Designing a minibinder against tetratricopeptide repeat protein 36

The only aromatic side chain in the targeted site is a tyrosine, ringed by leucines, methionines and cysteines, with arginines toward the edges. The site belongs to tetratricopeptide repeat protein 36 from Sauria, and the binder is a minibinder of 93 residues. Every effect described here rests on how a structure prediction model scores the interface, so structures and outcomes alike are computed, not measured.

Target sequence: MATANDRAVLQTIFNPSTPFGDIPGLDEEEEDVQDEVEPFPLELLDQVRELELQGVSAAESGDISTALERFSEAIRLLPERASGYNNRAQALRLRGDVAGALQDLDAAIRLSRGCGRAACQSFVQRGLIHRLQARDEDARRDFERAARLGSAFARQQLVLLNPYSALCNQMLCEMLGRLRNPDGTGSD

Starting binder sequence: SKPAELYALVAIIVKSKDKEKQRAALDRVEEVFGIPKSDFAYMLKVLLEAIIEEEDDPNSEEAKEARRMYRQVDELEREQEREEREEEERRRQ

Structure prediction before any mutation:
Amino acid sequence: MATANDRAVLQTIFNPSTPFGDIPGLDEEEEDVQDEVEPFPLELLDQVRELELQGVSAAESGDISTALERFSEAIRLLPERASGYNNRAQALRLRGDVAGALQDLDAAIRLSRGCGRAACQSFVQRGLIHRLQARDEDARRDFERAARLGSAFARQQLVLLNPYSALCNQMLCEMLGRLRNPDGTGSD
Amino acid sequence: SKPAELYALVAIIVKSKDKEKQRAALDRVEEVFGIPKSDFAYMLKVLLEAIIEEEDDPNSEEAKEARRMYRQVDELEREQEREEREEEERRRQ
């Protein structure tokens, strides 16, 4: 049975009212995430970016099939570009093709060598998929990697995944409350 | 009991000025509760950040102490990361 925490993660992943970046903070500029220099020919990169804009627009309209066509063509033109696989993984996940999404995320992590914005987004997406699959240890590892790359969203997910987080929060609040009322105690 | 032990360990981690006691407490958390030391230290930082943000008066004694606790856990985390890098470097040699 899913916990309240699991439902919050699920709602984050499958909230259709959110733009294609349906994961809060996935597309946002993180202060600690380093931008990557993209060493690809500008003409191909422009063409790929246009395809990606078309794919995002299609996905936002609910046309996941067209989105997948556009993202797949973008990958065909620049197969060594890690970020293209992140886009297709999002679309595959929305269609329910979790295995395909994981394959693309693994490719993005490999191509980015686990560093930079592309890898950070890959770890966030893969971590959320692992949460949906009840693979909490795998999710924790992915969110830790994303957090070390600067993802504020991943930092919050790590807190939600820790089975002792609620208890530790109570303990910290209790310790601080004793400063306010050193003789008073909330017994029980 | 496990909740009572956890409370004592958290108190040592966030309050003690003895770095060896802090490390021992973090080691004990990992040993007893199975939580990697870096994950647990990081979780405490996130929780303290949220507590600080919820304080109406940033100059209250509660807010000051929460910031002090945060800095103490942050220092412990950084020291542990340095030791892990040094240990890994020694293995390569």
């Amino acid at each position: 049975m899913a916990t309240a925490n699991d439902r919050a993660v699920l709602q984050t992943i499958f909230n259709p009212s959110t733009p294609f970046g349906d994961i809060p903070g996935l597309d946002e500029e993180e202060e600690d995430v380093q931008d990557e220099v993209e060493p690809f020919p500008l003409e191909l990169l422009d063409q790929v970016r246009e395809l990606e804009l078309q794919g995002v627009s299609a996905a936002e309209s609910g046309d996941i099939s067209t989105a997948l066509e556009r993202f797949s063509e973008a990958i065909r033109l620049l197969p060594e570009r890690a970020s293209g696989y992140n886009n297709r993984a999002q679309a595959l996940r929305l269609r329910g093709d979790v295995a395909g999404a994981l394959q693309d995320l693994d490719a993005a992590i490999r191509l980015s060598r686990g560093c930079g914005r592309a890898a950070c987004q890959s770890f966030v997406q893969r971590g959320l998929i692992h949460r949906l699959q009840a693979r909490d240890e795998d999710a924790r590892r992915d969110f830790e990697r994303a957090a070390r790359l600067g993802s504020a969203f991943a930092r919050q997910q790590l807190v939600l995944l820790n089975p002792y987080s609620a208890l530790c929060n109570q303990m910290l609040c209790e310790m601080l409350g004793r400063l306010r009322n050193p003789d008073g105690t909330g017994s029980d | 009991s496990k909740p009572a032990e956890l409370y004592a360990l958290v108190a040592i981690i966030v309050k003690s000025k003895d770095k060896e006691k802090q490390r021992a407490a973090l080691d004990r958390v990992e040993e007893v509760f199975g939580i990697p030391k870096s994950d647990f230290a990081y979780m405490l930082k996130v929780l303290l950040e949220a507590i600080i943000e919820e304080e109406d008066d940033p100059n209250s004694e509660e807010a000051k102490e929460a910031r002090r606790m945060y800095r103490q856990v942050d220092e412990l985390e950084r020291e542990q990361e340095r030791e892990e890098r040094e240990e890994e470097e020694r293995r390569r040699q």

The tyrosine is the target's Tyr164. In the starting model, the binder's Leu6, Phe33 and Ile35 all touch it. Helix 1 of the binder also lies along the target's Met171 and Met175, helix 3 runs from Arg155 to Leu176, and helix 4 covers Leu176, Leu179 and Arg180. Each trial edits the best design so far, called the template; at first that is the starting design.

Problem (trial 1): Would leucine in place of Val46 and histidine in place of Leu47, both on helix 3, disrupt predicted binding to the target?

Solution: No, predicted binding improves, and this variant becomes the template. Val46 touches the target's Val159, whereas Leu46 reaches Gln156 and Leu160. Leu47 rests against Cys168, Asn169 and Leu172; His47 keeps only Asn169 but hydrogen-bonds to both the side chain and the backbone of Ser165. A polar ring probably suits that serine better than leucine does, though the paired edits cannot be credited separately.

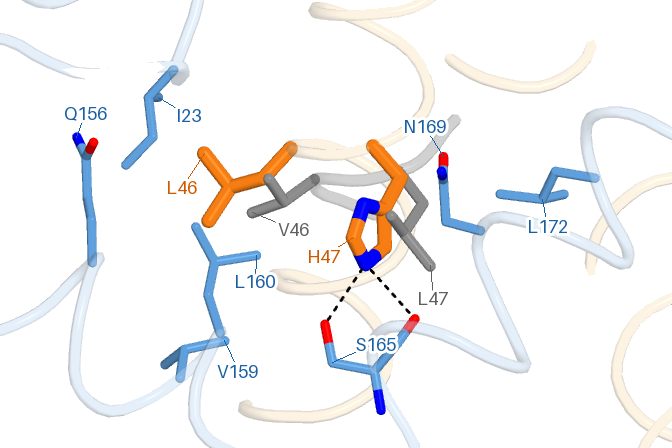
Leucine in place of Val46 and histidine in place of Leu47, near the target's Gln156, Val159, Leu160, Ser165 and Asn169, with the old side chains gray, the new ones orange and the target's residues blue. Dashes in these pictures mark polar contacts in a single prediction; a bond that most other predictions lack is treated as absent in the text.

Problem (trial 2): Honestly, are glutamine in place of Leu6, phenylalanine in place of Leu48 and leucine in place of Glu49 bad news for predicted binding?

Solution: Yes, predicted binding suffers badly, and the template stays. On helix 1, Leu6 nestles against the target's Tyr164, Cys168 and Met171; on helix 3, Leu48 meets Leu172 and Glu49 has no steady partner. The model finds no reliable placement for the variant, so there are no new contacts to compare. Polar glutamine is probably a poor match for the greasy surroundings of Leu6, but the three edits are not separated.

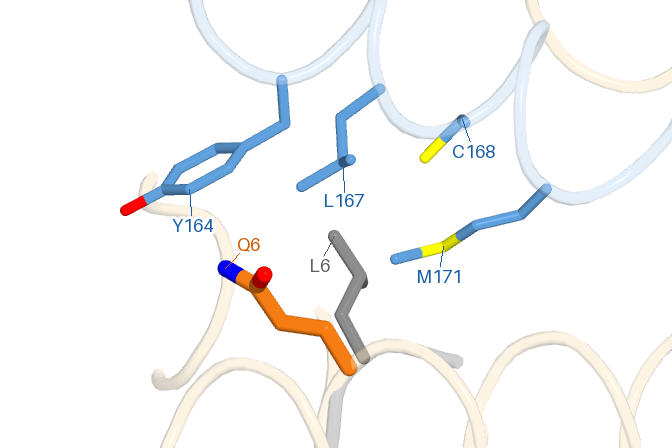
Glutamine in place of Leu6, laid onto the earlier design's pose, with the target's Tyr164, Leu167, Cys168 and Met171.

Problem (trial 3): In terms of predicted binding, is the variant with isoleucine in place of Leu6, leucine in place of Tyr7 and glutamine in place of Leu44 an improvement or a regression over the template?

Solution: Neither; it is predicted to perform about on par, and the template is kept. Ile6 still touches the target's Tyr164 and Cys168 but gives up Met171. Tyr7, also on helix 1, contacts Met171 and Met175; Leu7 trades Met175 for Leu167. On helix 3, residue 44 only grazes Cys168 and Leu172 before and after. The likely reason for so little change is that greasy side chains still cover a greasy surface at positions 6 and 7.

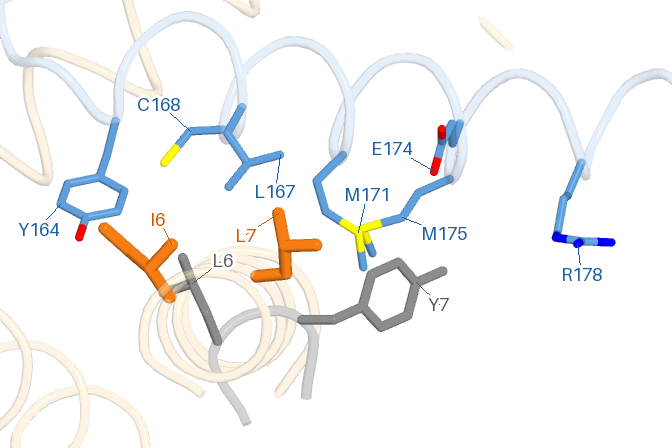
Isoleucine in place of Leu6 and leucine in place of Tyr7, with the target's Tyr164, Leu167, Cys168, Met171 and Met175.

Problem (trial 4): Would histidine in place of Leu6, leucine in place of Phe33 and proline in place of Met43 disrupt predicted binding?

Solution: Yes, predicted binding is severely disrupted, and the template stands. In it, Leu6 and Phe33 (helix 2) both touch the target's Tyr164, while Met43, on helix 3, meets Val159, Ser165 and Cys168. The variant has no trustworthy pose, so its contacts cannot be read. Proline tends to break helices, which may be the main harm here, although the other two edits could also contribute.

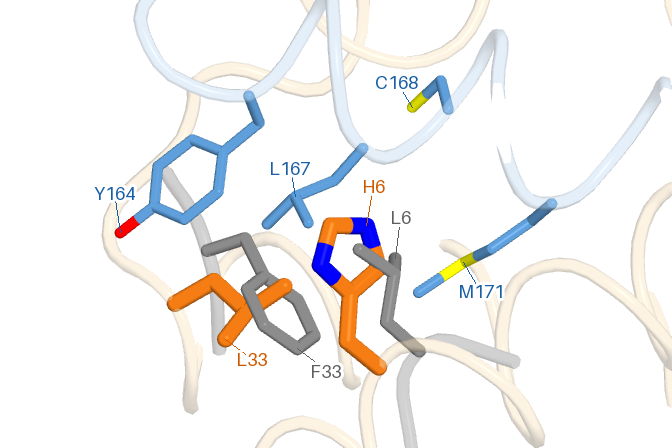
Histidine in place of Leu6 and leucine in place of Phe33, with the target's Tyr164, Leu167, Cys168 and Met171.

Problem (trial 5): Are asparagine in place of Leu6, alanine in place of Lys15 and tyrosine in place of His47 bad news for predicted binding?

Solution: Yes, the predicted loss is large, and the template is unchanged. Asn6 holds on to the target's Met171 but loses Tyr164 and Cys168. Lys15, on helix 1, touches Met175; Ala15 touches nothing steadily. Tyr47 keeps both hydrogen bonds to Ser165 and the contact with Asn169. The short, polar Asn6 probably covers the greasy patch poorly, but no single edit is shown to be at fault.

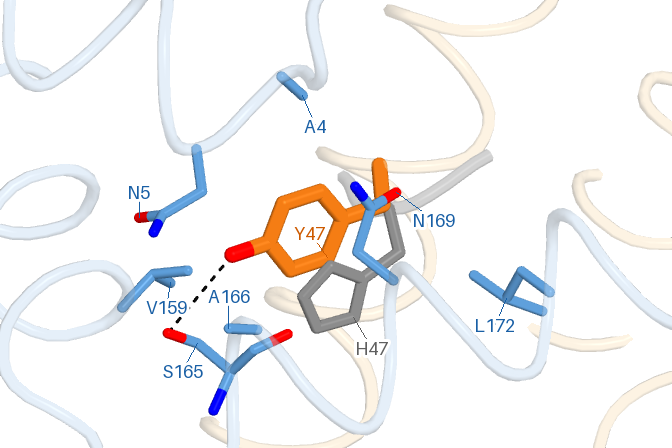
Tyrosine in place of His47, with the target's Val159, Ser165, Asn169 and Leu172.

Problem (trial 6): In terms of predicted binding, is the variant with tyrosine in place of Leu44, valine in place of Ile51 and tyrosine in place of Glu65 an improvement or a regression?

Solution: A regression, by prediction, so the template remains. Tyr44 gains firm contact with the target's Leu172 and Leu176. Val51, on helix 3, exchanges Cys173 and Leu176 for Arg180, and Tyr65, on helix 4, keeps Leu179 but loses Leu176. The whole binder also shifts: Lys2 now meets Tyr164, while Lys15 leaves Met175 and Tyr42 leaves Val159. Two bulkier tyrosines may force that movement, but the contacts do not settle which edit costs most.

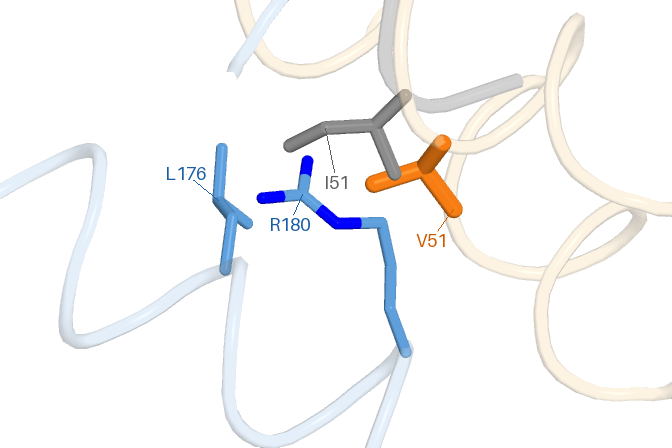
Valine in place of Ile51, with the old binder laid onto the new pose and the target's Leu176 and Arg180.

Problem (trial 7): Would leucine in place of Tyr42, alanine in place of Glu49 and glutamine in place of Ala50, all on helix 3, disrupt predicted binding?

Solution: No, predicted binding improves, and this variant becomes the template. Tyr42 touches the target's Arg155, Gln156 and Val159; Leu42 keeps the first and last of these. Residue 49 has no steady contact either way, and Gln50 only brushes Ala4. Contacts hardly grow, so they do not explain the gain, and the three edits share it.

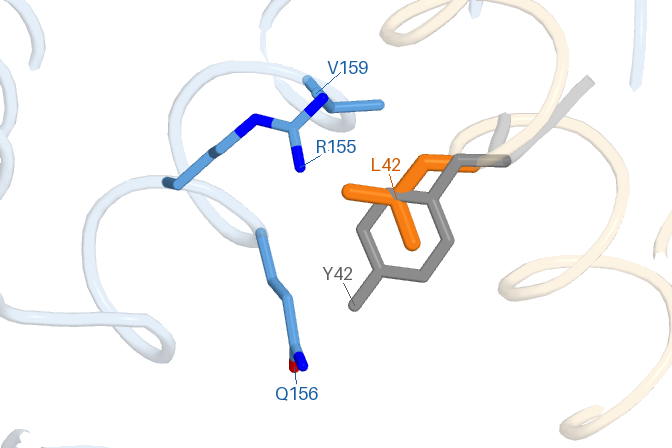
Leucine in place of Tyr42, with the target's Arg155, Gln156 and Val159.

Problem (trial 8): Are tyrosine in place of Pro3 and glutamine in place of His47 bad news for predicted binding?

Solution: Yes, predicted binding suffers, and the template is retained. Pro3, on helix 1, has only a faint contact with the target's Met171; Tyr3 meets Leu167 and Met171 and hydrogen-bonds to Glu174. Gln47 preserves the histidine's hydrogen bonds to Ser165 and its contact with Asn169. On paper the interface grows, so the contacts do not explain the decline. More contacts need not mean a better prediction.

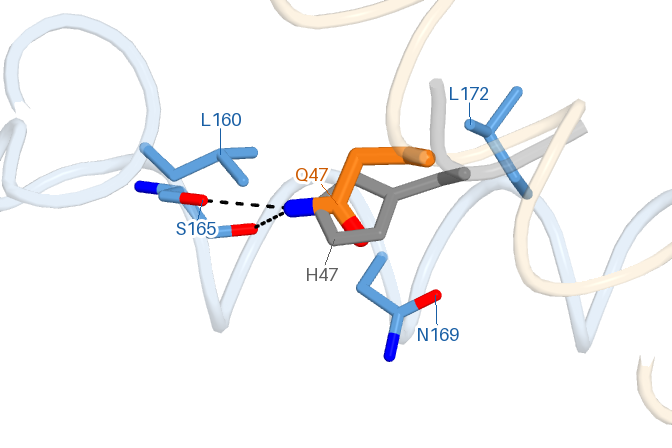
Glutamine in place of His47, with the target's Leu160, Ser165, Asn169 and Leu172.

Problem (trial 9): In terms of predicted binding, is the variant with serine in place of Ala11, lysine in place of Met43 and alanine in place of Glu54 an improvement or a regression?

Solution: A steep regression, by prediction, and the template holds. There, Ala11 on helix 1 touches the target's Met175, Met43 sits among Val159, Asn162, Ser165 and Cys168, and Glu54 on helix 3 forms a salt bridge with Arg7. The variant's placement is too uncertain to interpret. Putting lysine's charge where methionine meets a largely uncharged surface is a plausible cause, but not an isolated one.

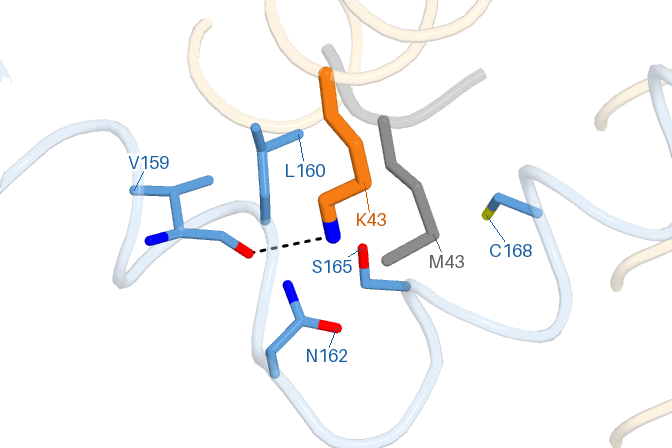
Lysine in place of Met43, with the target's Val159, Asn162, Ser165 and Cys168.

Problem (trial 10): Would tyrosine in place of Leu42 and alanine in place of Glu62 disrupt predicted binding?

Solution: Yes, predicted binding is weakened, and the template stays. Tyr42 restores the starting residue and touches the target's Arg155 and Val159, just as Leu42 does. Glu62, on helix 4, forms a salt bridge with Arg180; Ala62 still touches that arginine but cannot pair with its charge. Elsewhere, Ala11 loses Met175 and Met43 loses Asn162. The contacts do not show which edit is responsible.

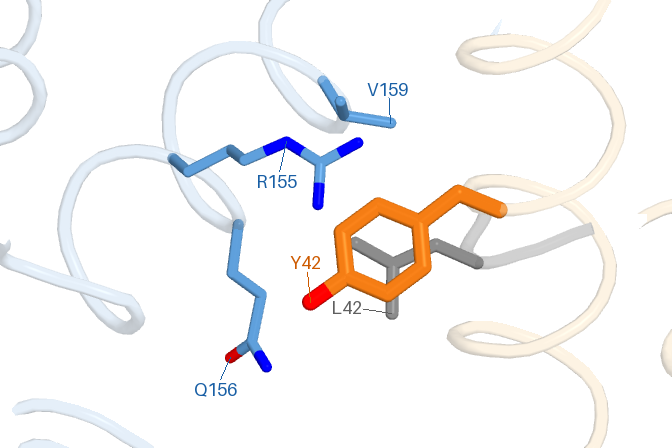
Tyrosine in place of Leu42, with the target's Arg155, Gln156 and Val159.

Problem (trial 11): Are leucine in place of Asp39, valine in place of Leu46 and methionine in place of Glu55 bad news for predicted binding?

Solution: Yes, very bad news by prediction, and the template is kept. Asp39, on helix 3, forms a salt bridge with the target's Arg155 and touches Val159; Leu39 loses both and meets Leu158. Val46 keeps Gln156 but swaps Leu160 for Val159. Residue 55, in a loop, has no steady contact in either design. Losing the negative charge opposite Arg155 probably hurts, though Val46 may share the blame.

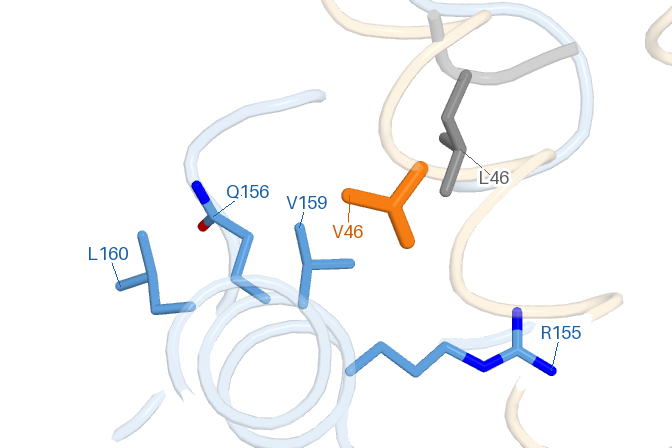
Valine in place of Leu46, with the target's Arg155, Gln156, Val159 and Leu160.

Problem (trial 12): In terms of predicted binding, is the variant with isoleucine in place of Leu44, isoleucine in place of Glu54 and aspartate in place of Glu62 an improvement or a regression?

Solution: Neither; the prediction is roughly level, and the template is not replaced. Ile44 makes firmer contact with the target's Cys168 and Leu172 than Leu44 does. Ile54 gives up the salt bridge with Arg7, and the shorter Asp62 gives up the one with Arg180, keeping only a light touch on Leu176. Perhaps the greasy gain at position 44 offsets the lost charge pairs, or perhaps those pairs matter little.

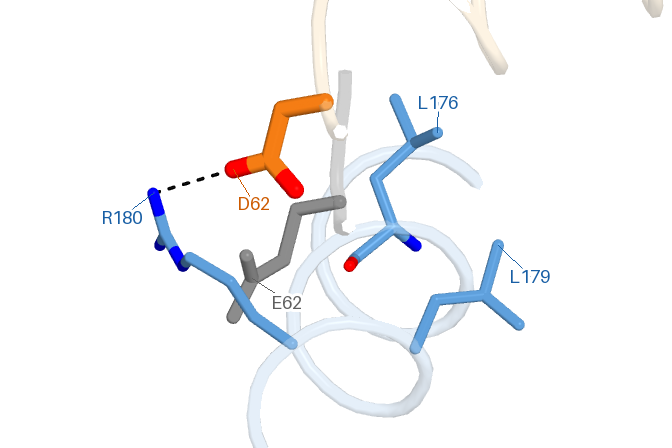
Aspartate in place of Glu62, with the target's Leu176, Leu179 and Arg180.

Problem (trial 13): Would phenylalanine in place of Leu6, phenylalanine in place of Asp39 and valine in place of Leu44 disrupt predicted binding?

Solution: Yes, the predicted disruption is severe, and the template survives. It has Leu6 against the target's Tyr164, Cys168 and Met171, and Asp39 paired with Arg155. No dependable pose emerges for the variant, so nothing can be said about its contacts. Phe39 cannot supply the negative charge that faces Arg155, which is one likely cause; the larger ring at position 6 may be another.

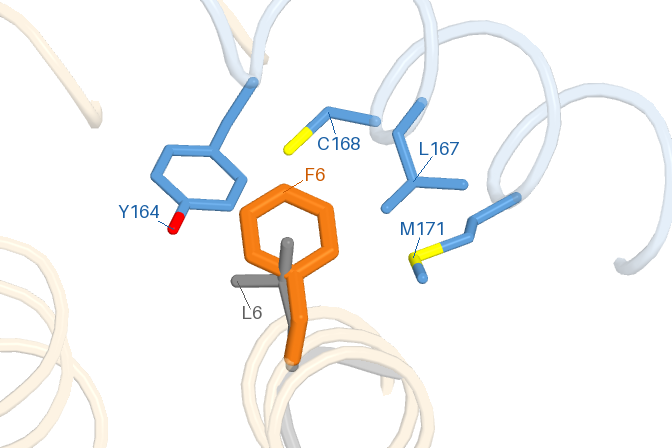
Phenylalanine in place of Leu6, laid onto the earlier design's pose, with the target's Tyr164, Leu167, Cys168 and Met171.

Problem (trial 14): Are valine in place of Ala11, phenylalanine in place of Leu46 and glutamine in place of Glu54 bad news for predicted binding?

Solution: Yes, predicted binding falls sharply, and the template stays. Val11 still touches the target's Met175, and Phe46 still touches Gln156 and Leu160. Gln54 loses the salt bridge with Arg7, while Val10 loses Leu172 and Lys15 loses Met175. These changes look small beside the size of the drop. Added bulk at positions 11 and 46 may fit badly, but the contacts do not prove it.

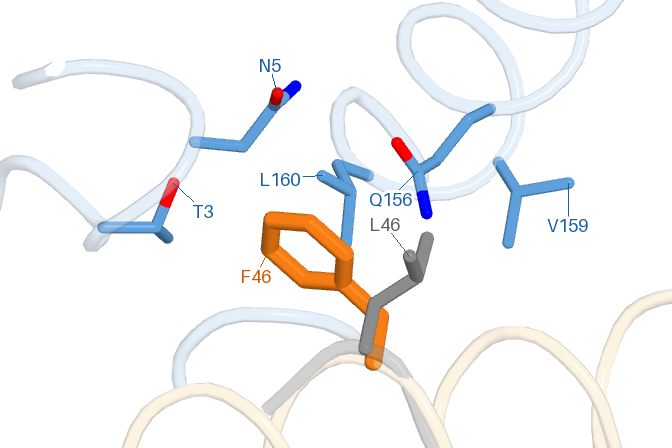
Phenylalanine in place of Leu46, with the target's Gln156, Val159 and Leu160.

Problem (trial 15): In terms of predicted binding, is the variant with valine in place of Leu6 and tryptophan in place of Glu54 an improvement or a regression?

Solution: A regression, by prediction, and the template goes on unchanged. Val6 keeps the target's Met171 but loses Tyr164 and Cys168. Trp54 has only a glancing contact with Arg7 in place of the salt bridge. Nearby on helix 1, Val10 loses Leu172 and Ala11 loses Met175. Valine's smaller side chain probably leaves part of the greasy patch uncovered, though Trp54 could also contribute.

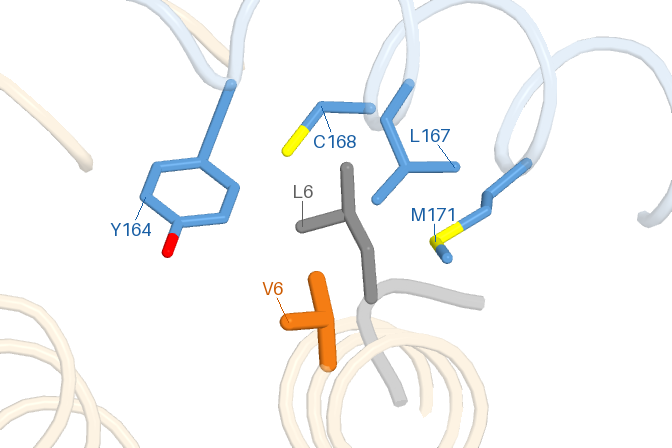
Valine in place of Leu6, with the target's Tyr164, Leu167, Cys168 and Met171.

Problem (trial 16): Would leucine in place of Ile35, glutamate in place of Ser38 and tyrosine in place of Leu46 disrupt predicted binding?

Solution: Yes, predicted binding is badly disrupted, and the template stands. Leu35, in the loop before helix 3, touches the target's Asn162 and Tyr164 exactly as Ile35 does. Glu38 loses a faint contact with Arg155, and Tyr46 keeps Leu160 but loses Gln156. The larger, more polar Tyr46 is a plausible cause, but the edits come as a set.

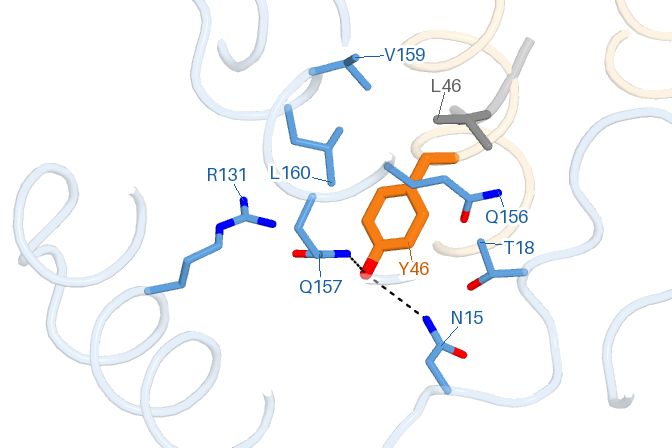
Tyrosine in place of Leu46, with the target's Gln156, Val159 and Leu160.

Problem (trial 17): Are glycine in place of Phe33 and leucine in place of Glu54 bad news for predicted binding?

Solution: Yes, predicted binding suffers, and the template is not displaced. Phe33, on helix 2, lies against the target's Tyr164; Gly33 hardly reaches it. Leu54 loses the salt bridge with Arg7. Leu6 gains Leu167, while Val10 loses Leu172. Glycine has no side chain with which to cover Tyr164, which probably accounts for some of the loss.

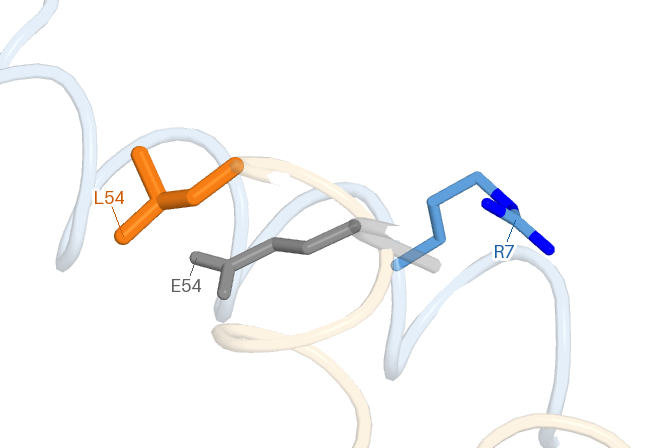
Leucine in place of Glu54, with the target's Arg7.

The best design overall is the variant from trial 7, predicted to be far better than the starting design. It differs from the start by Leu42, Leu46, His47, Ala49 and Gln50, all on helix 3.

Final binder sequence: SKPAELYALVAIIVKSKDKEKQRAALDRVEEVFGIPKSDFALMLKLHLAQIIEEEDDPNSEEAKEARRMYRQVDELEREQEREEREEEERRRQ

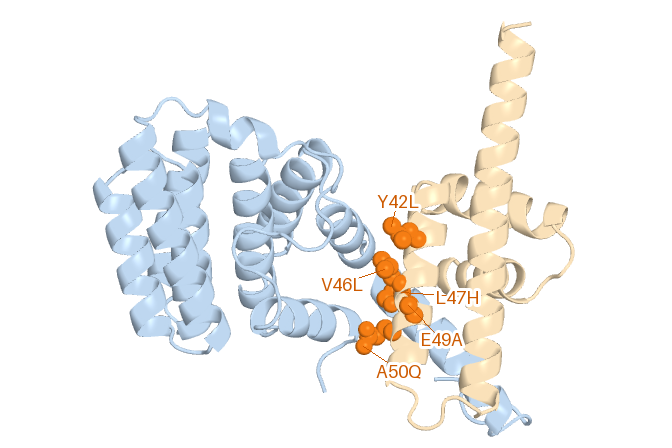
The whole final complex, with the target pale blue, the binder pale orange and the side chains that differ from the start shown as orange spheres.

What does this target want from a binder? The predictions favor a greasy, mid-sized side chain at position 6, against the target's Tyr164, Cys168 and Met171. Leucine serves there and isoleucine is tolerated; sets containing valine, phenylalanine or a polar residue all fare worse. Phe33 and Ile35 complete the cover over Tyr164, and Met43 fills the space near Val159 and Cys168, where sets with proline or lysine fail.

Along helix 3, the predictions favor leucine at positions 42 and 46. Valine, phenylalanine and tyrosine at 46 each appear only in sets that lose heavily. Histidine at 47 suits Ser165, but tyrosine and glutamine keep the same hydrogen bonds in weaker variants, so those bonds alone do not secure a good result. Aspartate at 39, facing Arg155, looks worth keeping, since both sets that replace it with a greasy residue do badly.

The salt bridges from Glu54 to Arg7 and from Glu62 to Arg180 look less critical, because one variant loses both and stays level. What to avoid, then, is polarity or a poor size match at position 6, bulk at 46, and proline or charge at 43. Most of these edits were tried in company, so each lesson is a lead to test one change at a time.